# Nanobody design against the putative DNA-binding transcriptional regulator AlpA

The target, AlpA from Nocardiopsaceae (possibly a single domain of it): MNSATVPRVLDSGQEHTVPQPRHMQSLWSVQDAAAFLGLPVKTPYQWRYLETGPPSHRIGRHIRYDPAEVHSWVLQQP

The starting nanobody, numbered sequentially along the chain: QVQLQESGGGLVQPGGSLRLSCAASGDVSSINAVGWYRQSPGKQRELVATIIRTGVTNHVYSVKGRFTISRENAKNAWYLQMNSLKPEDTGVYYCHAVLRGLRQSWGQGTQVTVSS

The predicted pose of the binder on its target:
Amino acid sequence: MNSATVPRVLDSGQEHTVPQPRHMQSLWSVQDAAAFLGLPVKTPYQWRYLETGPPSHRIGRHIRYDPAEVHSWVLQQP
Amino acid sequence: QVQLQESGGGLVQPGGSLRLSCAASGDVSSINAVGWYRQSPGKQRELVATIIRTGVTNHVYSVKGRFTISRENAKNAWYLQMNSLKPEDTGVYYCHAVLRGLRQSWGQGTQVTVSS
């Protein structure tokens, strides 16, 4: 399971009914993920369109990244 | 192209505090983010906290309220302030940098032992 919360059709991003796992406290915006990777913000959006790059999650209208998943993705890059 | 050196580890009693330091040299302007990882005996290395160059920080739930990652730009150094230490925090702590072009660098690690 690479997501702490499965996205739903309607935004309910403050529901914490699922126990939070050992993962990070908060999720990254697209801007945060881009800054972490040292890339323009357009690149994560392009990756999502191409279905590549680090895992992302749609929560309502927002795209979010789990920092632990992005870190793991970086560690797997050559 | 970037070298990282950890320091500040040691032996401490439960409830105690330590401050880990990670000093960077080389092409430090290429560093986009720093993370602290730890490896406990018999376990895999796991992310503990991260700070990106914008200043946004994240910590795993198991250290929430006890550990704080920070950066001192003038010294090209990152810190992990570790308070209220528990025996389960024992392990080797590694500094990790994500660089431009998805390159990475690791420090050699510093031992933290929490025991009475």

Every structure and outcome here was computed, and no affinity was measured.

## Design 1: threonine 50 to lysine

The first mutation replaced the nanobody's Thr50, in CDR2, which lay against the target's helical His71 and hydrogen-bonded to it. The design ranked worse than the starting nanobody, which remained the running best. No reliable binding arrangement emerged, perhaps because a long, charged lysine could not fit where a short hydroxyl side chain had been.

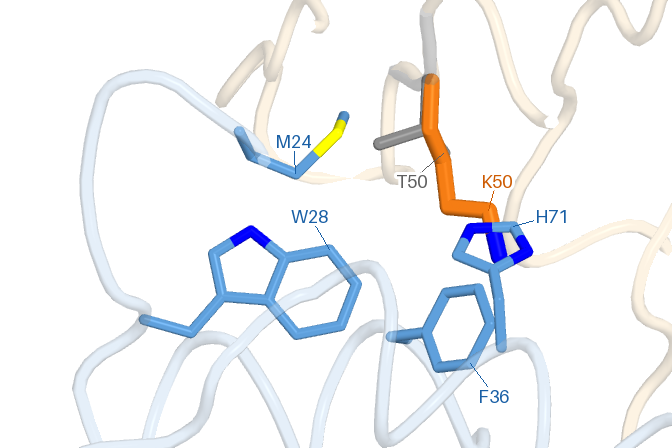
Threonine 50 to lysine, overlaid on the earlier pose near target Trp28, Phe36 and His71, with the old side chain gray, the new one orange and target residues blue. The close-ups each come from a single predicted structure, whose polar contacts are dashed; the discussion ignores those that don't recur across predictions.

## Design 2: asparagine 32 to aspartate, isoleucine 52 to valine

In CDR1, Asn32 hydrogen-bonded to the backbone of target Leu37 and touched Gly38. In CDR2, Ile52 rested on target Trp28, Asp32 and Phe36. Predicted binding was weaker with both mutated, and the pair was dropped. The nanobody's placement became uncertain. Aspartate lacks asparagine's hydrogen-bond donor and valine is a carbon shorter than isoleucine, so either could have been responsible.

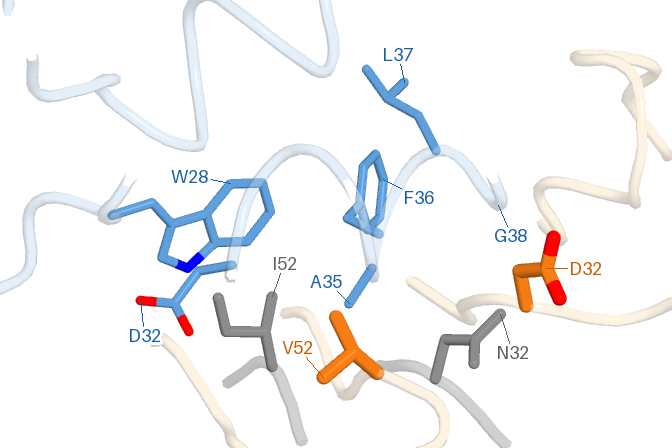
Asparagine 32 to aspartate and isoleucine 52 to valine, with target Trp28, Asp32, Phe36 and Leu37.

## Design 3: threonine 50 to serine

This mutation removed a methyl group from the nanobody's Thr50 while keeping a hydroxyl beside its partner, target His71. The modelled interface improved greatly, and the design became the running best.

Ser50 preserved both the hydrogen bond and the close contact with His71. The nanobody shifted, bringing its Ile52 against target Ala35, while its Gln104 lost side-chain packing with target Leu75. The smaller residue probably let the surfaces settle together without sacrificing the polar interaction.

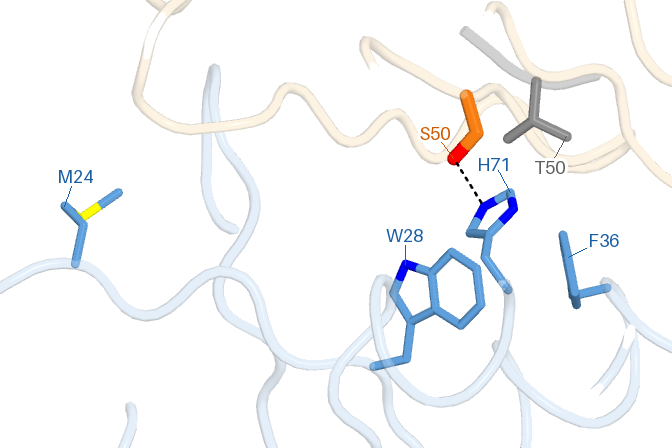
Threonine 50 to serine, with target Met24, Trp28, Phe36 and His71.

## Design 4: leucine 102 to threonine, glutamine 104 to leucine

Both mutations fell in CDR3, where Leu102 contacted target Leu37 and Trp73, and Gln104 hydrogen-bonded to the backbone of target Val74. The design ranked far worse than the running best and was set aside. It could not be positioned with confidence. Threonine offers less nonpolar surface, and a leucine side chain cannot hydrogen-bond, but the two effects were not separated.

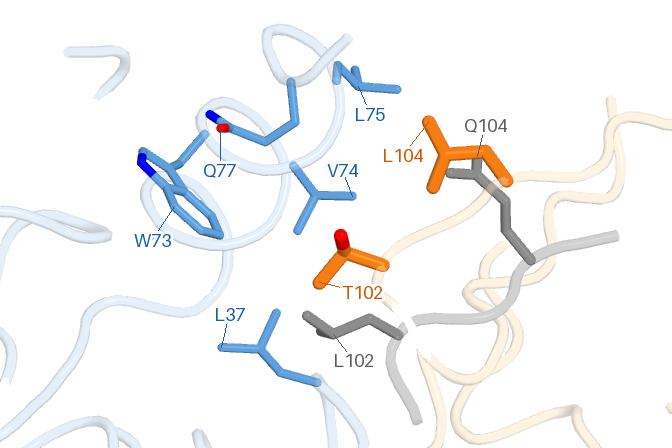
Leucine 102 to threonine and glutamine 104 to leucine, with target Leu37, Trp73, Val74 and Leu75.

## Design 5: asparagine 32 to aspartate, valine 56 to glutamate

The nanobody's Asn32 was bonded to the backbone of target Leu37 and lay beside Gly38, while Val56, in CDR2, only grazed target Trp28 and Asp32. With both made acidic, predicted binding was much weaker, and neither mutation was kept. No dependable pose was found. Glutamate may have been repelled by target Asp32, or aspartate may have broken the backbone hydrogen bond.

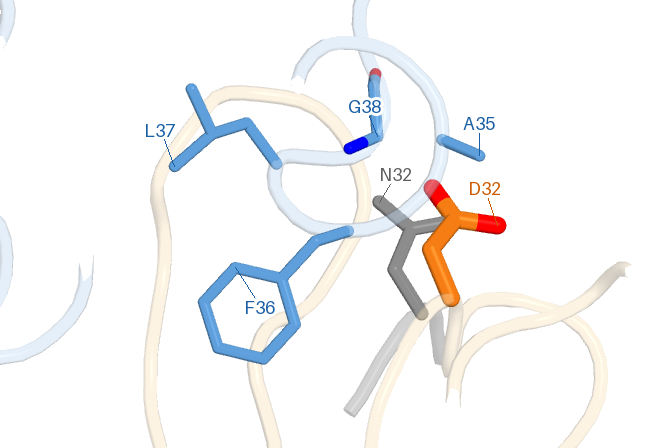
Asparagine 32 to aspartate, with target Ala35, Phe36, Leu37 and Gly38.

## Design 6: leucine 102 to lysine

Here a charged side chain replaced the nanobody's Leu102, which leaned on target Leu37 and Trp73. This variant was predicted to bind worse, so leucine stayed. Lys102 made no consistent contact with the target. A greasy, aromatic patch probably offered too little to pay for taking a charge out of water.

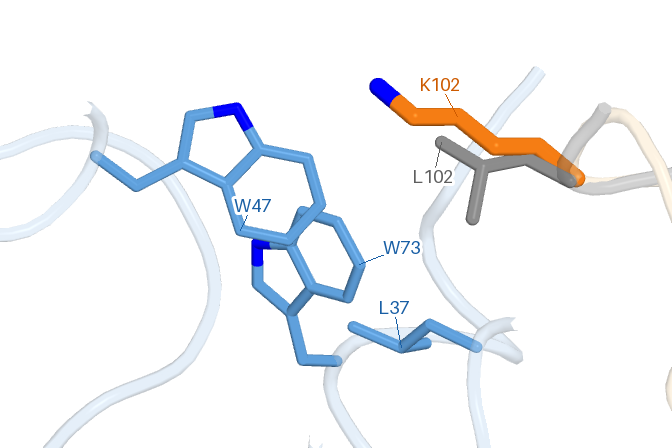
Leucine 102 to lysine, with target Leu37, Trp47 and Trp73.

## Design 7: isoleucine 52 to lysine

The nanobody's Ile52 nestled among target Trp28, Asp32, Ala35 and Phe36. On its mutation to lysine, the modelled interface deteriorated sharply, and the running best was unchanged. The complex had no well-defined arrangement. Although target Asp32 might seem to invite a salt bridge, the site is otherwise nonpolar and apparently needed a compact hydrophobic group.

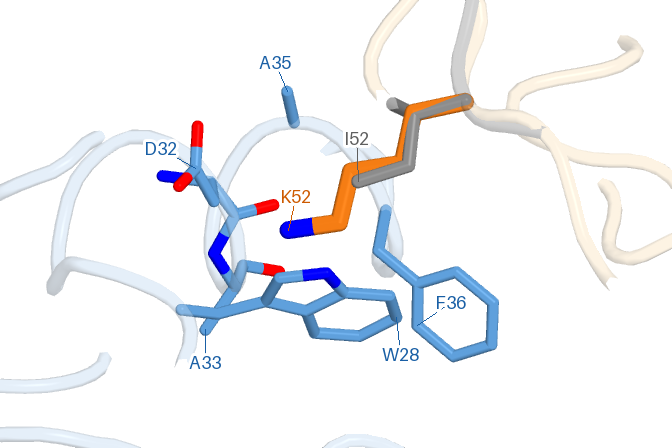
Isoleucine 52 to lysine, overlaid on the earlier pose, with target Trp28, Asp32, Ala35 and Phe36.

## Design 8: leucine 102 to isoleucine

This mutation moved the branch point of the CDR3 side chain that touched target Leu37 and Trp73, without changing its size. Predicted binding was stronger, and the design took over as the running best.

Ile102 kept Trp73, left Leu37, and reached target Trp47 and Gln77. Elsewhere, the nanobody's framework Tyr61 came against target His23. Isoleucine's shape seemed to suit the two tryptophans while preserving the nonpolar character that lysine and threonine had reduced.

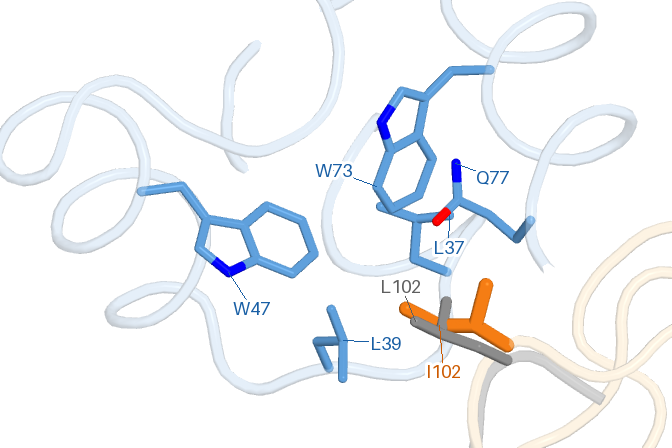
Leucine 102 to isoleucine, with target Leu37, Trp47, Trp73 and Gln77.

## Design 9: isoleucine 52 to leucine

The reverse exchange was made at the nanobody's Ile52, which contacted target Trp28, Asp32, Ala35 and Phe36. It ranked worse than the running best and was not carried forward.

Leu52 lost Ala35, and the pose moved. The nanobody's Leu47 gained target Ala68, but its Asn32 lost the hydrogen bond to target Leu37 and its Tyr61 lost packing with target His23. Hydrophobicity alone was apparently insufficient, since branching at this position seemed to affect how the whole nanobody sat.

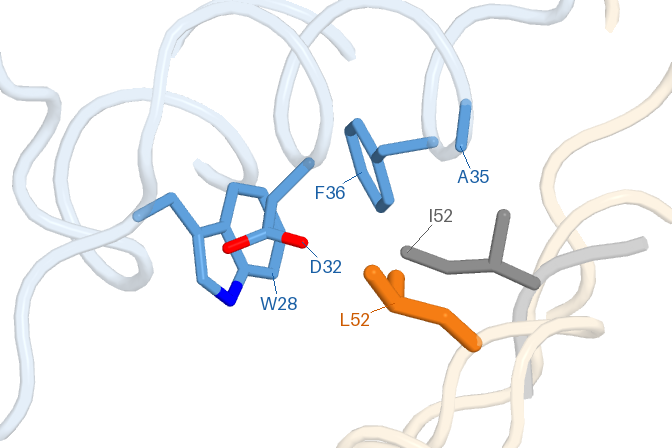
Isoleucine 52 to leucine, with target Trp28, Asp32, Ala35 and Phe36.

## Design 10: asparagine 58 to alanine, leucine 99 to isoleucine

Asn58, in CDR2, lay against target Pro67, whereas Leu99, in CDR3, only brushed target Leu37. The double mutant was predicted to bind better and became the running best, with both mutations retained.

Ala58 touched target Trp28 as well as Pro67, while Ile99 had no lasting target contact. A shift in pose brought the nanobody's Leu47 onto target Ala68 and its Val56 onto target Asp32. A small nonpolar residue plausibly suited the space by the two rings, but neither mutation was tested alone, so the credit belonged to the pair.

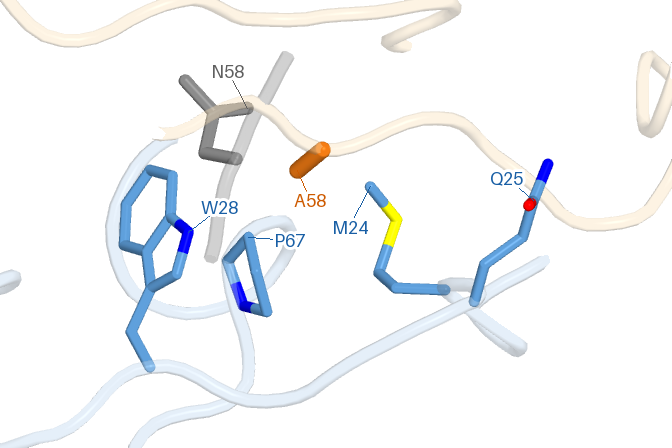
Asparagine 58 to alanine, with target Met24, Gln25, Trp28 and Pro67.

## Design 11: asparagine 32 to lysine

The nanobody's Asn32, hydrogen-bonded to the backbone of target Leu37, was now mutated by itself. Predicted binding became far weaker, and asparagine was kept. Lys32 touched target Gly38 but did not make the hydrogen bond, and the nanobody's Ile102 lost target Trp47. Lysine can donate hydrogen bonds, so the likely problem was geometry: a short amide reached this backbone in a way that a long, flexible chain did not.

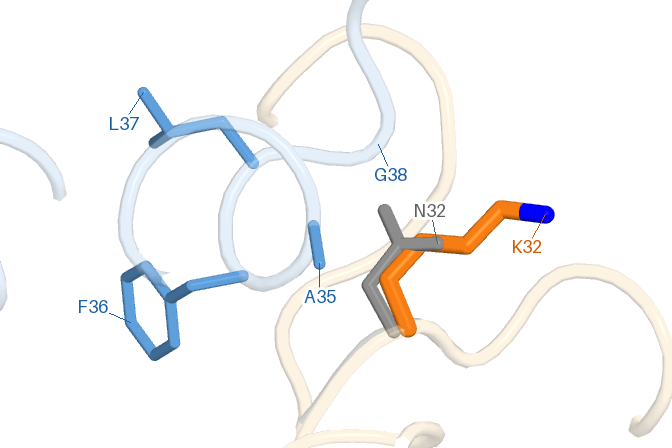
Asparagine 32 to lysine, with target Ala35, Phe36, Leu37 and Gly38.

## Design 12: serine 50 to valine

In the running best, Ser50 sat against target Trp28 and His71 and hydrogen-bonded to the histidine. Valine in its place ranked far worse and was discarded.

Val50 touched both residues and added target Phe36, while the nanobody's Tyr37 gained packing with His71. The hydrogen bond from position 50 was gone, however, and the extra contacts evidently did not compensate. Together with threonine and lysine, this suggested a preference for both small size and a hydroxyl.

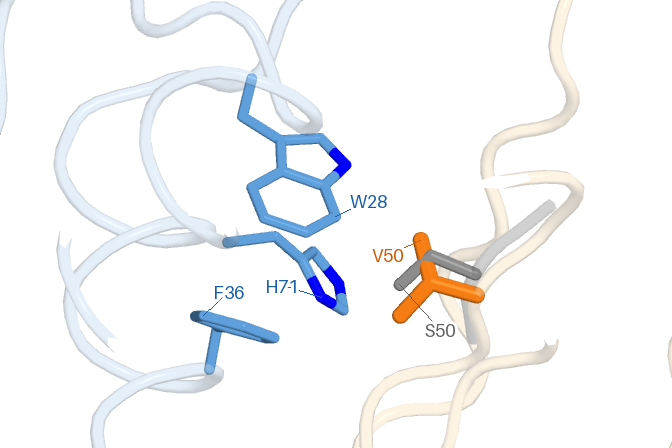
Serine 50 to valine, with target Trp28, Phe36 and His71.

## Design 13: asparagine 32 to aspartate, glycine 35 to arginine

These CDR1 mutations replaced Asn32, partner to the backbone of target Leu37, and Gly35, which made only glancing contact with target His71. The modelled interface deteriorated severely, leaving the running best in place. No trustworthy pose remained. Arginine may have been too bulky for a spot that had held no side chain, although the loss of asparagine could also explain the result.

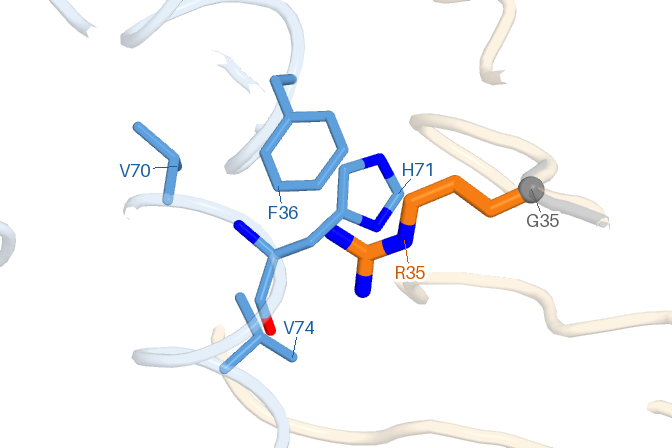
Glycine 35 to arginine, overlaid on the earlier pose, with target Phe36, Val70, His71 and Val74.

## Design 14: serine 105 to proline

Ser105, in the nanobody's CDR3, had no persistent contact with the target. With proline there, the design was predicted to bind worse and was dropped.

Pro105 also stayed clear of the target, yet the pose shifted. The nanobody's Asn32 traded its hydrogen bond for packing with target Leu37 and Gly38, and its Tyr37 gained packing with target His71. Meanwhile, CDR3 residues His96 and Ile102 lost target Leu75 and Trp47, respectively. Proline restricts the backbone, so it may have acted indirectly by reshaping the loop.

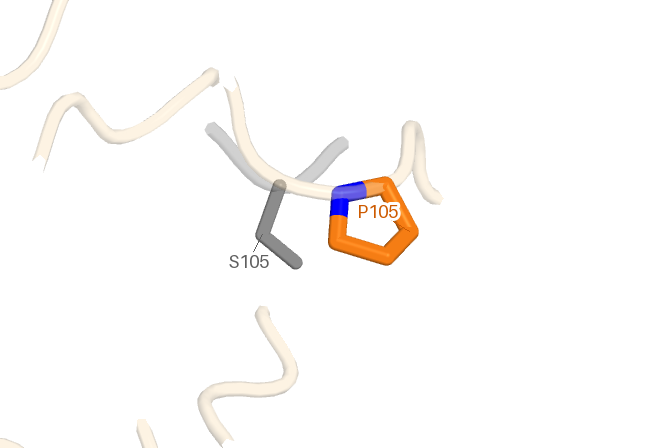
Serine 105 to proline, with the old nanobody overlaid on the new pose and no target residue near enough to be drawn.

## Design 15: asparagine 32 to arginine, alanine 58 to serine

The nanobody's Asn32 bonded to the backbone of target Leu37, and its Ala58 met target Trp28 and Pro67. Mutating both gave much weaker predicted binding, so the running best stood.

Arg32 touched target Gly38 without the backbone bond. Ser58 kept Pro67 and hydrogen-bonded to Trp28, while the nanobody's Val56 lost target Asp32. The resemblance to lysine 32 made arginine a plausible cause, but serine's own effect remained unknown.

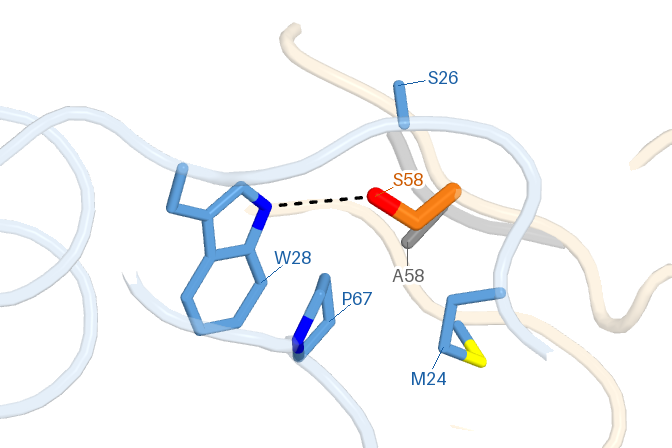
Alanine 58 to serine, with target Met24, Ser26, Trp28 and Pro67.

## Design 16: asparagine 32 to serine, isoleucine 52 to tyrosine

This design altered the nanobody's Asn32, with its bond to the backbone of target Leu37, and Ile52, seated among target Trp28, Asp32, Ala35 and Phe36. It ranked far worse and was not adopted. The binding arrangement was unresolved. Serine may have been too short to reach the backbone, tyrosine too large for its site, or both.

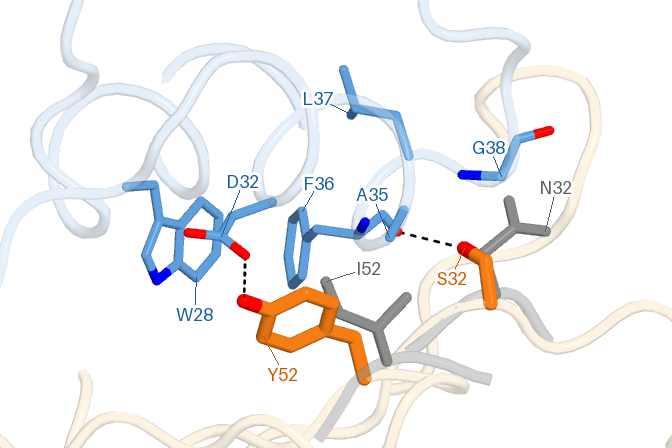
Asparagine 32 to serine and isoleucine 52 to tyrosine, with target Trp28, Asp32, Phe36 and Leu37.

## The overall best design

Design 10 was the overall best, combining threonine 50 to serine, asparagine 58 to alanine, leucine 99 to isoleucine and leucine 102 to isoleucine. It ranked far better than the starting nanobody, and its interface was predicted with confidence.

Its sequence: QVQLQESGGGLVQPGGSLRLSCAASGDVSSINAVGWYRQSPGKQRELVASIIRTGVTAHVYSVKGRFTISRENAKNAWYLQMNSLKPEDTGVYYCHAVIRGIRQSWGQGTQVTVSS

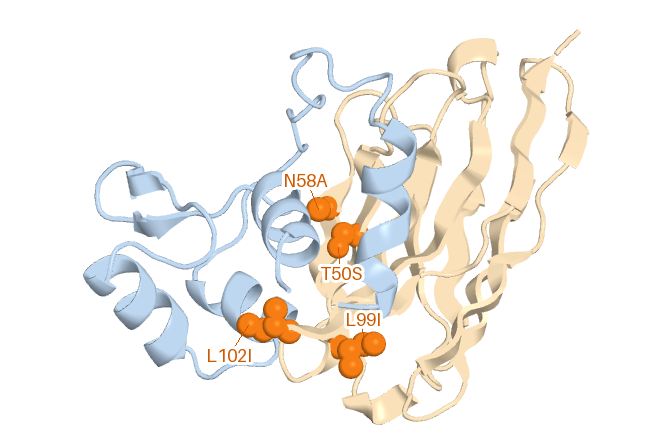
The whole final complex, with the target pale blue, the nanobody pale orange and side chains that differ from the start as orange spheres.

## What this target wants from a binder

The predictions favored compact, closely fitted side chains against the target's aromatic, helical surface. On the nanobody, this meant a small hydroxyl at position 50 for target His71, isoleucine at 52 for target Trp28, Ala35 and Phe36, and isoleucine at 102 for target Trp47 and Trp73. Asparagine at 32 supplied a hydrogen bond to the backbone of target Leu37, and every design that replaced it ranked worse. Alanine at 58 was favored only as part of a pair with isoleucine at 99.

Other modelled contacts were never tested singly. The nanobody's Tyr37 hydrogen-bonded to target His71, and its Gln104 to the backbone of target Val74. Its His59 and Tyr61 paired backbone to backbone with target Gln25 and His23, while its Tyr37, His96, Gln104 and Trp106 surrounded target Leu75.

The predictions argued against lysine at nanobody positions 32, 50, 52 and 102, against giving up the hydroxyl at 50 for extra packing, and against proline at 105. Even between leucine and isoleucine, they favored the particular shape that fitted the site.